# Sequence changes in a minibinder against Regulator of sigma D

The target is the bacterial Regulator of sigma D.

Target sequence: MLTKLEQTKQALAGKHKAIDDWLDARQALLVEYMRLAGLTPARTKQRCLPKQEELQHFCDRLVDYVSAGHFEIYHHVVTAFEQASGETLELAKRIYPHIRATTEFALEFNDKYSDADEAQLLLLDDDLNELGPVLEDRFKQEDRLVKALHVVEFLSAQQA

Starting binder sequence: SESESPARISIEIEELNIDPSAGVYRVRVRIRMRGGGSEELEFLQAFLDEFRRLFRVLRRRARR

All structures and effects on binding described here are computed, not measured.

## Trial 1: Glu40 to Leu, Val57 to Ser, Arg61 to Glu

On the binder's helix, Glu40 touches target Phe81, Val57 touches target Val63 and Leu107, and Arg61 forms salt bridges with target Asp60 and Asp64. Replacing all three is predicted to weaken binding greatly, and no reliable pose emerges. Placing a glutamate beside two aspartates is a plausible cause, although the polar serine may contribute.

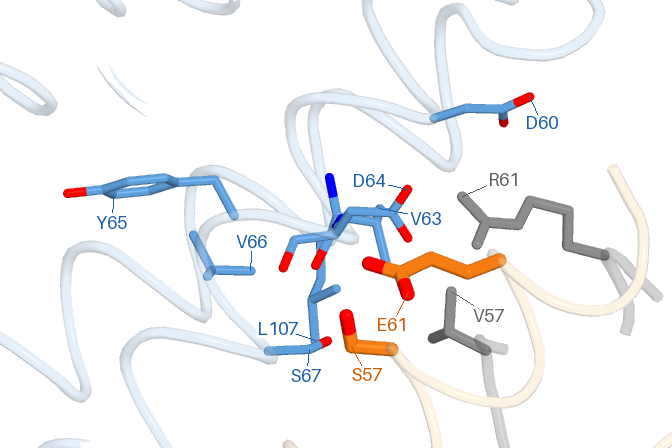
Arg61 to Glu and Val57 to Ser, overlaid on the parent's pose near target Asp60, Val63, Asp64 and Leu107, with old side chains gray, new ones orange and target residues blue. Each close-up shows one of several predicted models, with close polar atoms joined by dashes; the description keeps to bonds found in a majority of the models.

## Trial 2: Phe43 to Tyr, Leu54 to Val

Binder Phe43 rests against target Val77, Lys93 and Tyr96, and binder Leu54 against target Ser67, His70 and Leu107. The changes are predicted to weaken binding. The variant's placement is uncertain, so contacts cannot show whether the added hydroxyl or the shorter side chain is responsible.

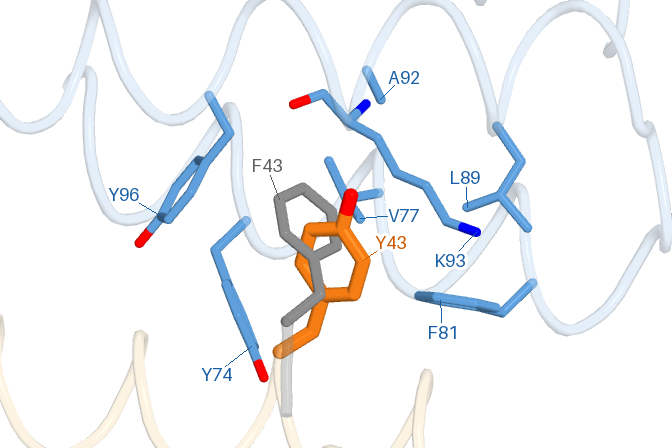
Phe43 to Tyr among target Val77, Lys93 and Tyr96.

## Trial 3: Val27 to Leu, Ala46 to Ser

Val27, on the binder's second strand, has no lasting target contact, while Ala46 on its helix grazes target Tyr96. This pair is predicted to strengthen binding, and the variant becomes the parent. Leu27 still makes no stable contact, Ser46 lightly touches target Tyr96 and Arg100, and binder Phe55 now meets target Phe71. These small differences do not clearly explain the gain.

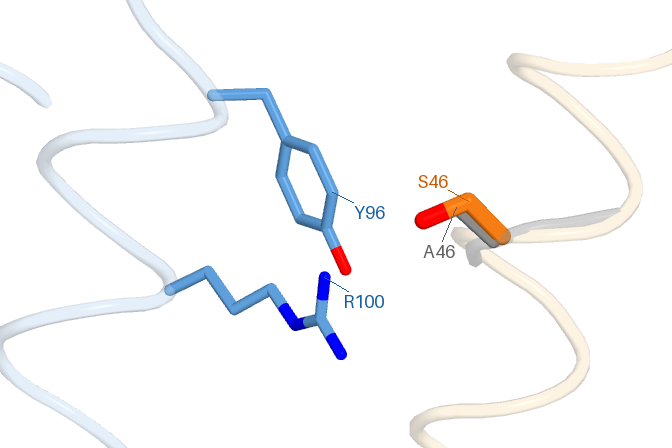
Ala46 to Ser beside target Tyr96 and Arg100.

## Trial 4: Glu40 to Leu, Phe51 to Val

Binder Glu40 touches target Phe81, and binder Phe51 lies against target His70, Phe71 and Tyr74. With both replaced, binding is predicted to weaken. Leu40 keeps the Phe81 contact, but Val51 no longer holds any of the three rings, suggesting that valine is too short for this aromatic patch.

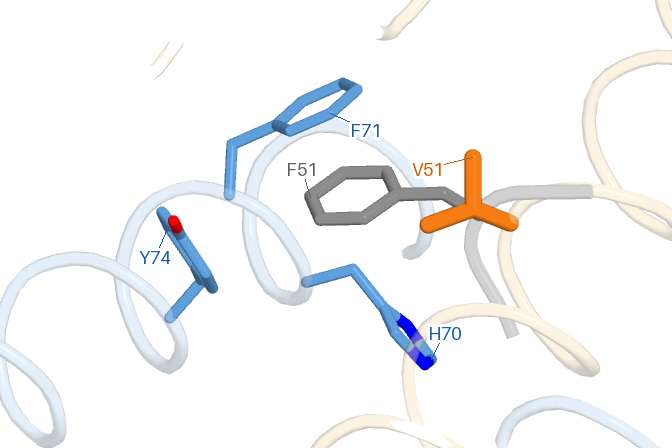
Phe51 to Val near target His70, Phe71 and Tyr74.

## Trial 5: Ala7 to Pro, Leu44 to Val, Phe51 to Tyr

In the parent, loop residue Ala7 has no stable contact, Leu44 touches target Phe81, and Phe51 occupies the aromatic patch. The prediction is for much weaker binding, with no dependable pose. The tyrosine hydroxyl may fit poorly, or valine may destabilize the helix, but the effects cannot be separated.

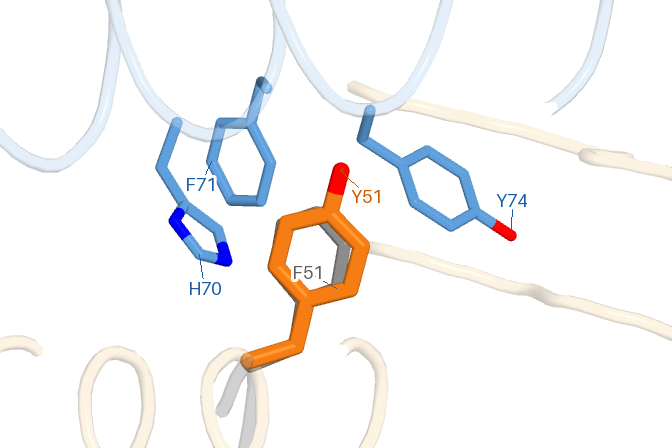
Phe51 to Tyr near target His70, Phe71 and Tyr74.

## Trial 6: Phe47 to Val

Binder Phe47 contacts target His70, Ile73, Tyr74 and Tyr96. Shrinking it to valine is predicted to strengthen binding, and the change is carried forward. Val47 retains a backbone hydrogen bond to His70 and still touches Tyr74 and Tyr96. Since less contact accompanies a better result, the large ring probably crowds the interface.

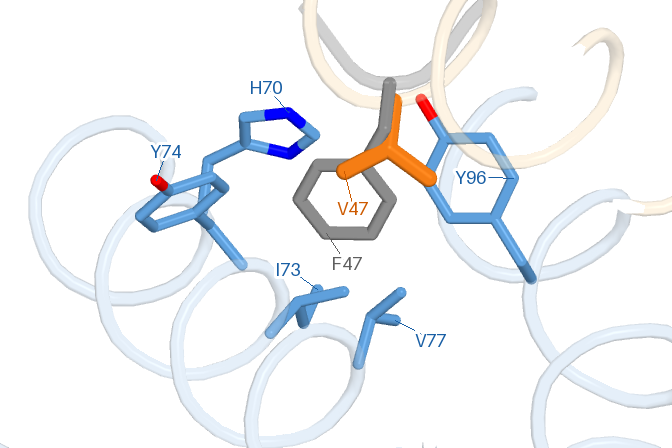
Phe47 to Val among target His70, Ile73, Tyr74 and Tyr96.

## Trial 7: Leu16 to Arg, Glu50 to Phe

Leu16, on the binder's first strand, brushes target Phe71, and Glu50 on its helix touches target His70. Together the replacements are predicted to weaken binding sharply. Arg16 finds no stable partner, whereas Phe50 spans target His70, Arg100, Thr103 and Glu104. A charge near Phe71 or a rigid ring at position 50 could outweigh the added contact.

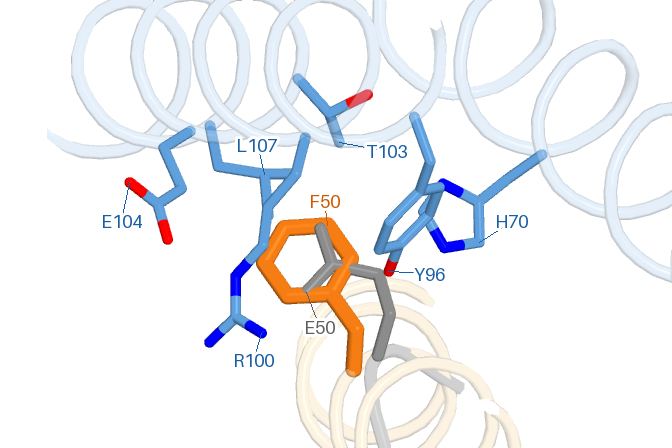
Glu50 to Phe near target His70, Arg100, Thr103 and Glu104.

## Trial 8: Pro6 to Arg, Ile9 to Val, Phe51 to Met

The binder's Pro6 has no lasting contact, its Ile9 touches target Phe81, and its Phe51 meets target His70, Phe71 and Tyr74. Predicted binding weakens with these changes. Val9 loses Phe81, and Met51 keeps His70 and Phe71 but loses Tyr74. Either loss of hydrophobic packing could account for the decline.

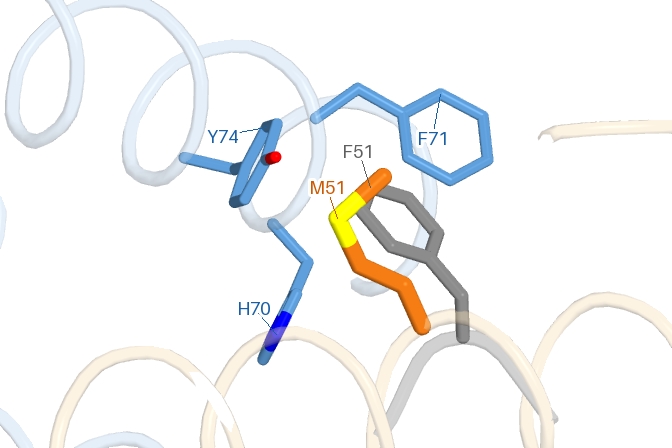
Phe51 to Met near target His70, Phe71 and Tyr74.

## Trial 9: Glu40 to Asp, Phe43 to Tyr, Glu50 to Met

Along the binder's helix, Glu40 touches target Phe81, Phe43 touches target Val77, Leu89, Ala92, Lys93 and Tyr96, and Glu50 touches target His70. The combination is predicted to strengthen binding greatly and becomes the parent.

Asp40 forms a salt bridge with target Lys93, despite lying near target Glu90. Tyr43 keeps Lys93 and Tyr96, and Met50 extends across target His70, Arg100, Thr103 and Glu104. The pose also shifts, bringing binder Ile11 onto target His75 and binder Ile13 and Leu27 onto target Phe71. The new charge pair, the flexible, uncharged methionine and the repacked strands may all help, though no change is isolated.

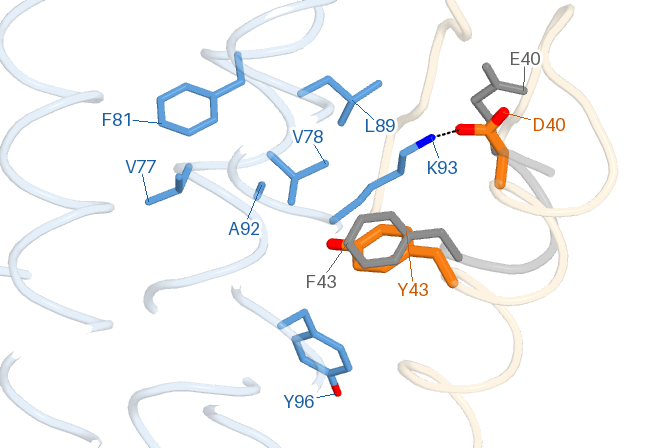
Phe43 to Tyr and Glu40 to Asp near target Phe81, Lys93 and Tyr96.

## Trial 10: Arg8 to Thr

Arg8, on the binder's first strand, forms a salt bridge with target Glu82. Threonine leaves predicted binding about the same, and the parent is retained. Thr8 only grazes Glu82, so the bridge appears to contribute little, as is common for charge pairs exposed to water.

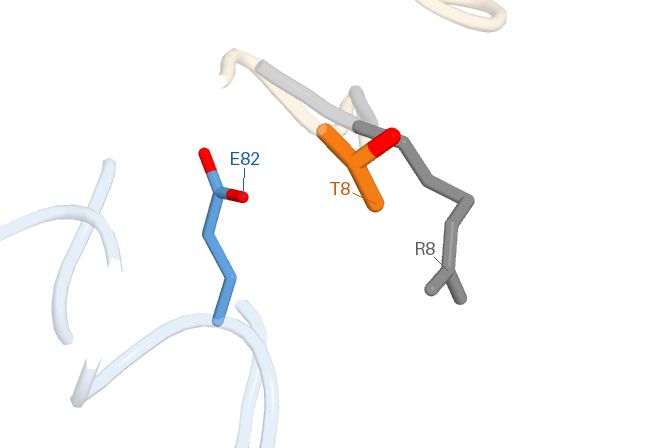
Arg8 to Thr beside target Glu82.

## Trial 11: Leu27 to Val, Met50 to Ile, Phe51 to Met

Binder Leu27 and Phe51 both touch target Phe71, with Phe51 also meeting target His70, while binder Met50 reaches from His70 to target Glu104. These changes are predicted to weaken binding. Val27 scarcely reaches Phe71, Ile50 loses Glu104, and Met51 loses His70. Thinner packing around Phe71 is a likely cause, perhaps compounded by the other losses.

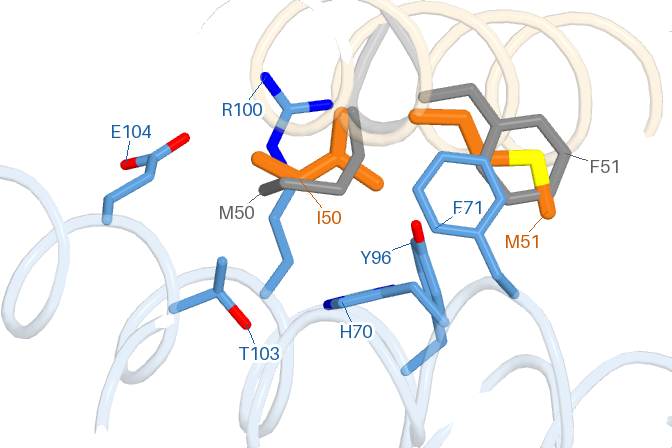
Met50 to Ile and Phe51 to Met near target His70, Phe71, Arg100 and Glu104.

## Trial 12: Ala7 to Pro, Arg8 to Thr, Glu39 to Asp

In the parent, Ala7 brushes target Leu89, Arg8 pairs with target Glu82, and Glu39 sits near the like-charged target Glu90. Predicted binding is essentially unchanged, and the variant is not kept. Pro7 rests on Leu89 and Asp39 gains a salt bridge to target Lys93, while Thr8 loses Glu82. These differences may be minor or may cancel.

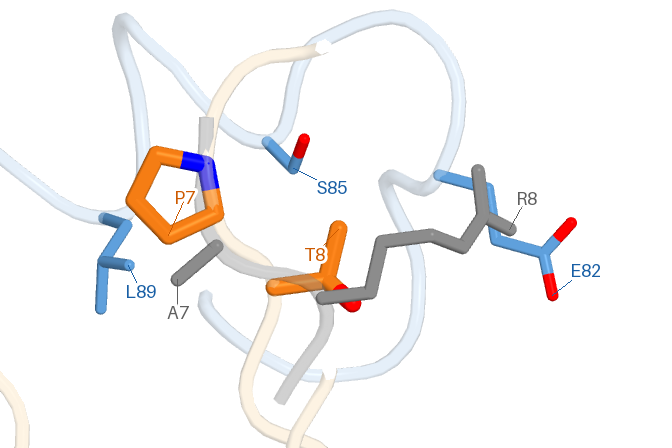
Arg8 to Thr and Ala7 to Pro near target Glu82, Ser85 and Leu89.

## Trial 13: Val47 to Phe

Binder Val47 now touches only target Tyr96. Restoring phenylalanine is predicted to weaken binding greatly. The ring regains target His70, Ile73 and Tyr74, but binder Ile11 loses target His75, and binder Ile13 and Leu27 lose target Phe71. Bulk here apparently prevents the strands from settling as they do in the parent.

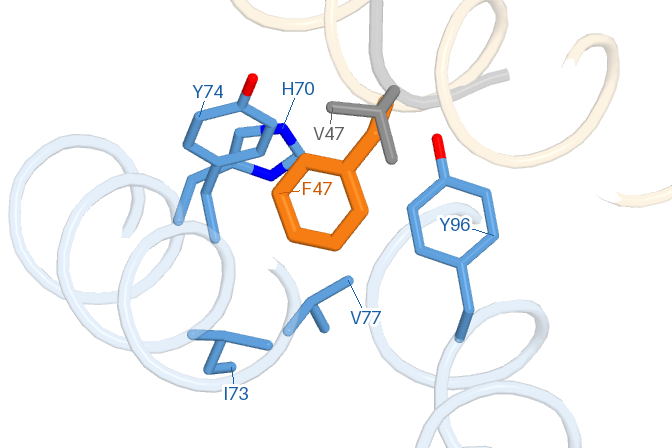
Val47 to Phe among target His70, Ile73, Tyr74 and Tyr96.

## Trial 14: Leu54 to Val, Leu58 to Phe

Binder Leu54 contacts target Ser67, His70, Phe71 and Leu107, while binder Leu58 skims target Val63, Asp64, Ser67 and Phe71. A large weakening of binding is predicted. Val54 keeps only Ser67, Phe58 presses on Val63 and Ser67, and the pose moves. Both variants containing Val54 fare poorly, which suggests that leucine's reach matters, although neither tests it alone.

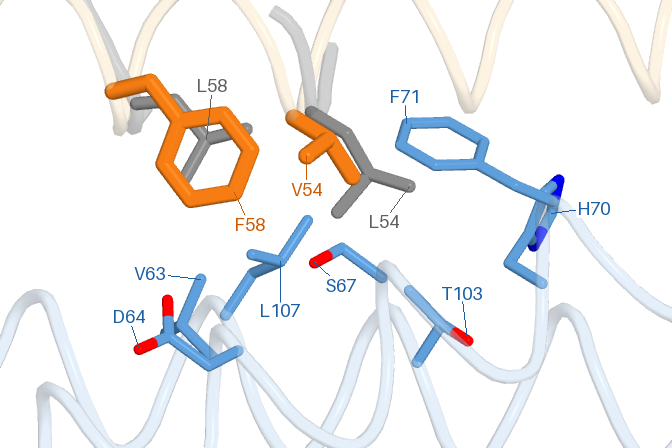
Leu54 to Val and Leu58 to Phe near target Val63, Ser67, His70 and Leu107.

## Trial 15: Ala7 to Pro, Arg8 to Thr, Arg56 to Glu

Binder Ala7 and Arg8 lie by target Leu89 and Glu82, respectively, while binder Arg56 has no stable contact. The changes make little difference to predicted binding, so the parent stays. Pro7 touches Leu89 and Thr8 touches Glu82. Glu56 also lacks a target partner, which probably explains why the charge reversal is tolerated.

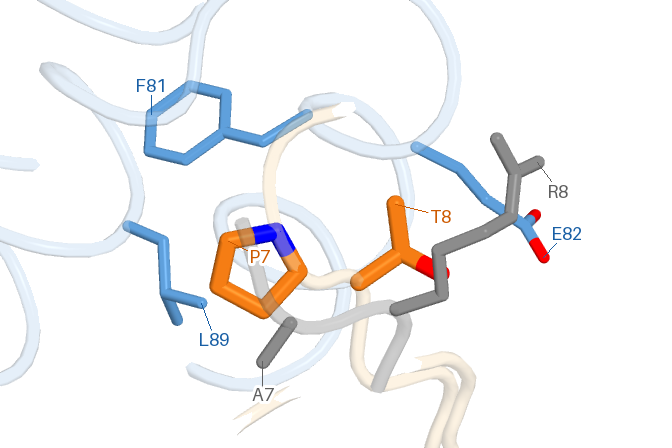
Arg8 to Thr and Ala7 to Pro near target Phe81, Glu82 and Leu89.

## Trial 16: Pro6 to Arg, Arg8 to Thr, Phe51 to Met

The parent's Pro6 has no lasting contact, Arg8 pairs with target Glu82, and Phe51 touches target His70 and Phe71. Predicted binding holds about level, and the changes are not adopted. Arg6 grazes target Gly86, Thr8 touches Glu82, and Met51 keeps Phe71. Methionine thus seems adequate in this setting, pointing to the accompanying changes, or their combination with it, in trials 8 and 11.

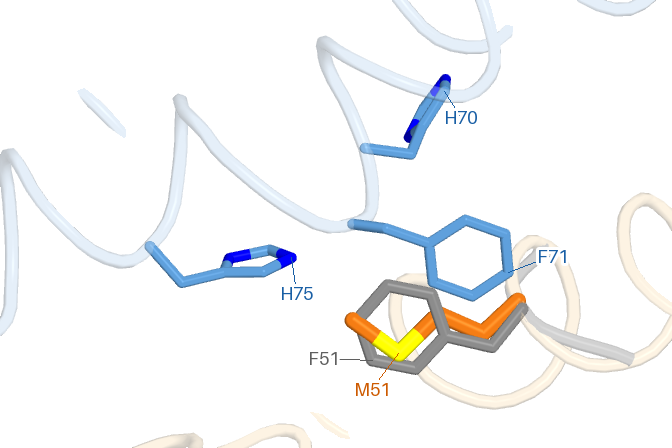
Phe51 to Met near target His70, Phe71 and His75.

## Trial 17: Met50 to Ile

Binder Met50 lies across target His70, Arg100, Thr103 and Glu104. Isoleucine is predicted to bind about equally well, and methionine is retained. Ile50 keeps all but Glu104, and binder Asp49 gains a salt bridge to Arg100. Either aliphatic side chain appears suitable, making Leu27 to Val the leading suspect in trial 11.

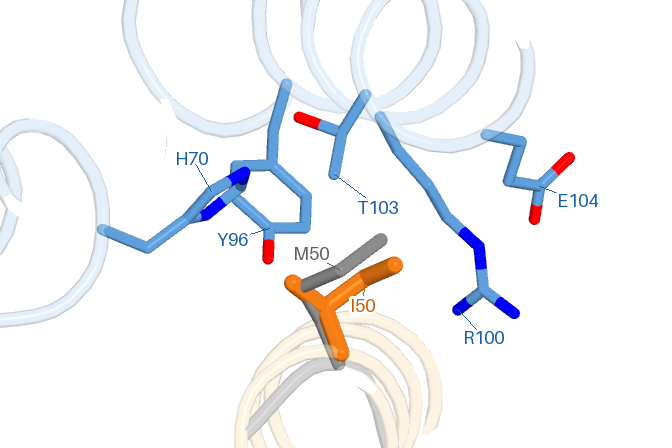
Met50 to Ile near target His70, Arg100, Thr103 and Glu104.

## The final design and what the target favors

The best design comes from trial 9 and is predicted to bind far more strongly than the start. It carries Val27 to Leu, Glu40 to Asp, Phe43 to Tyr, Ala46 to Ser, Phe47 to Val and Glu50 to Met.

Final binder sequence: SESESPARISIEIEELNIDPSAGVYRLRVRIRMRGGGSEDLEYLQSVLDMFRRLFRVLRRRARR

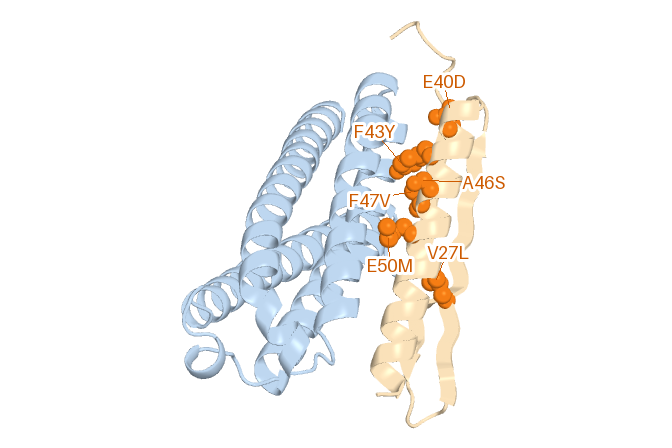
The final complex, with the target pale blue, the binder pale orange and side chains that differ from the start as orange spheres.

The predictions favor a hydrophobic binder face around target His70, Phe71 and Leu107. On the binder's helix, this means methionine or isoleucine at 50, phenylalanine or sometimes methionine at 51, and leucine at 54, with strand residues Ile13, Leu16 and Leu27 also covering Phe71. The clearest preference is for valine over phenylalanine at binder position 47, tested alone in both directions.

Polar contacts flank this core in the favored design. Binder Asp40 and Tyr43 meet target Lys93, while binder Arg60, Arg61 and Arg64 face the target's acidic Asp111, Asp60 and Asp64. Binder positions 6, 7, 8, 39 and 56 appear tolerant of the changes tried.

The predictions argue against a large ring at binder position 47. Less directly, because the changes come in groups, they also disfavor valine at 27, 51 or 54, tyrosine at 51, arginine at 16 combined with phenylalanine at 50, and a negative charge at 61.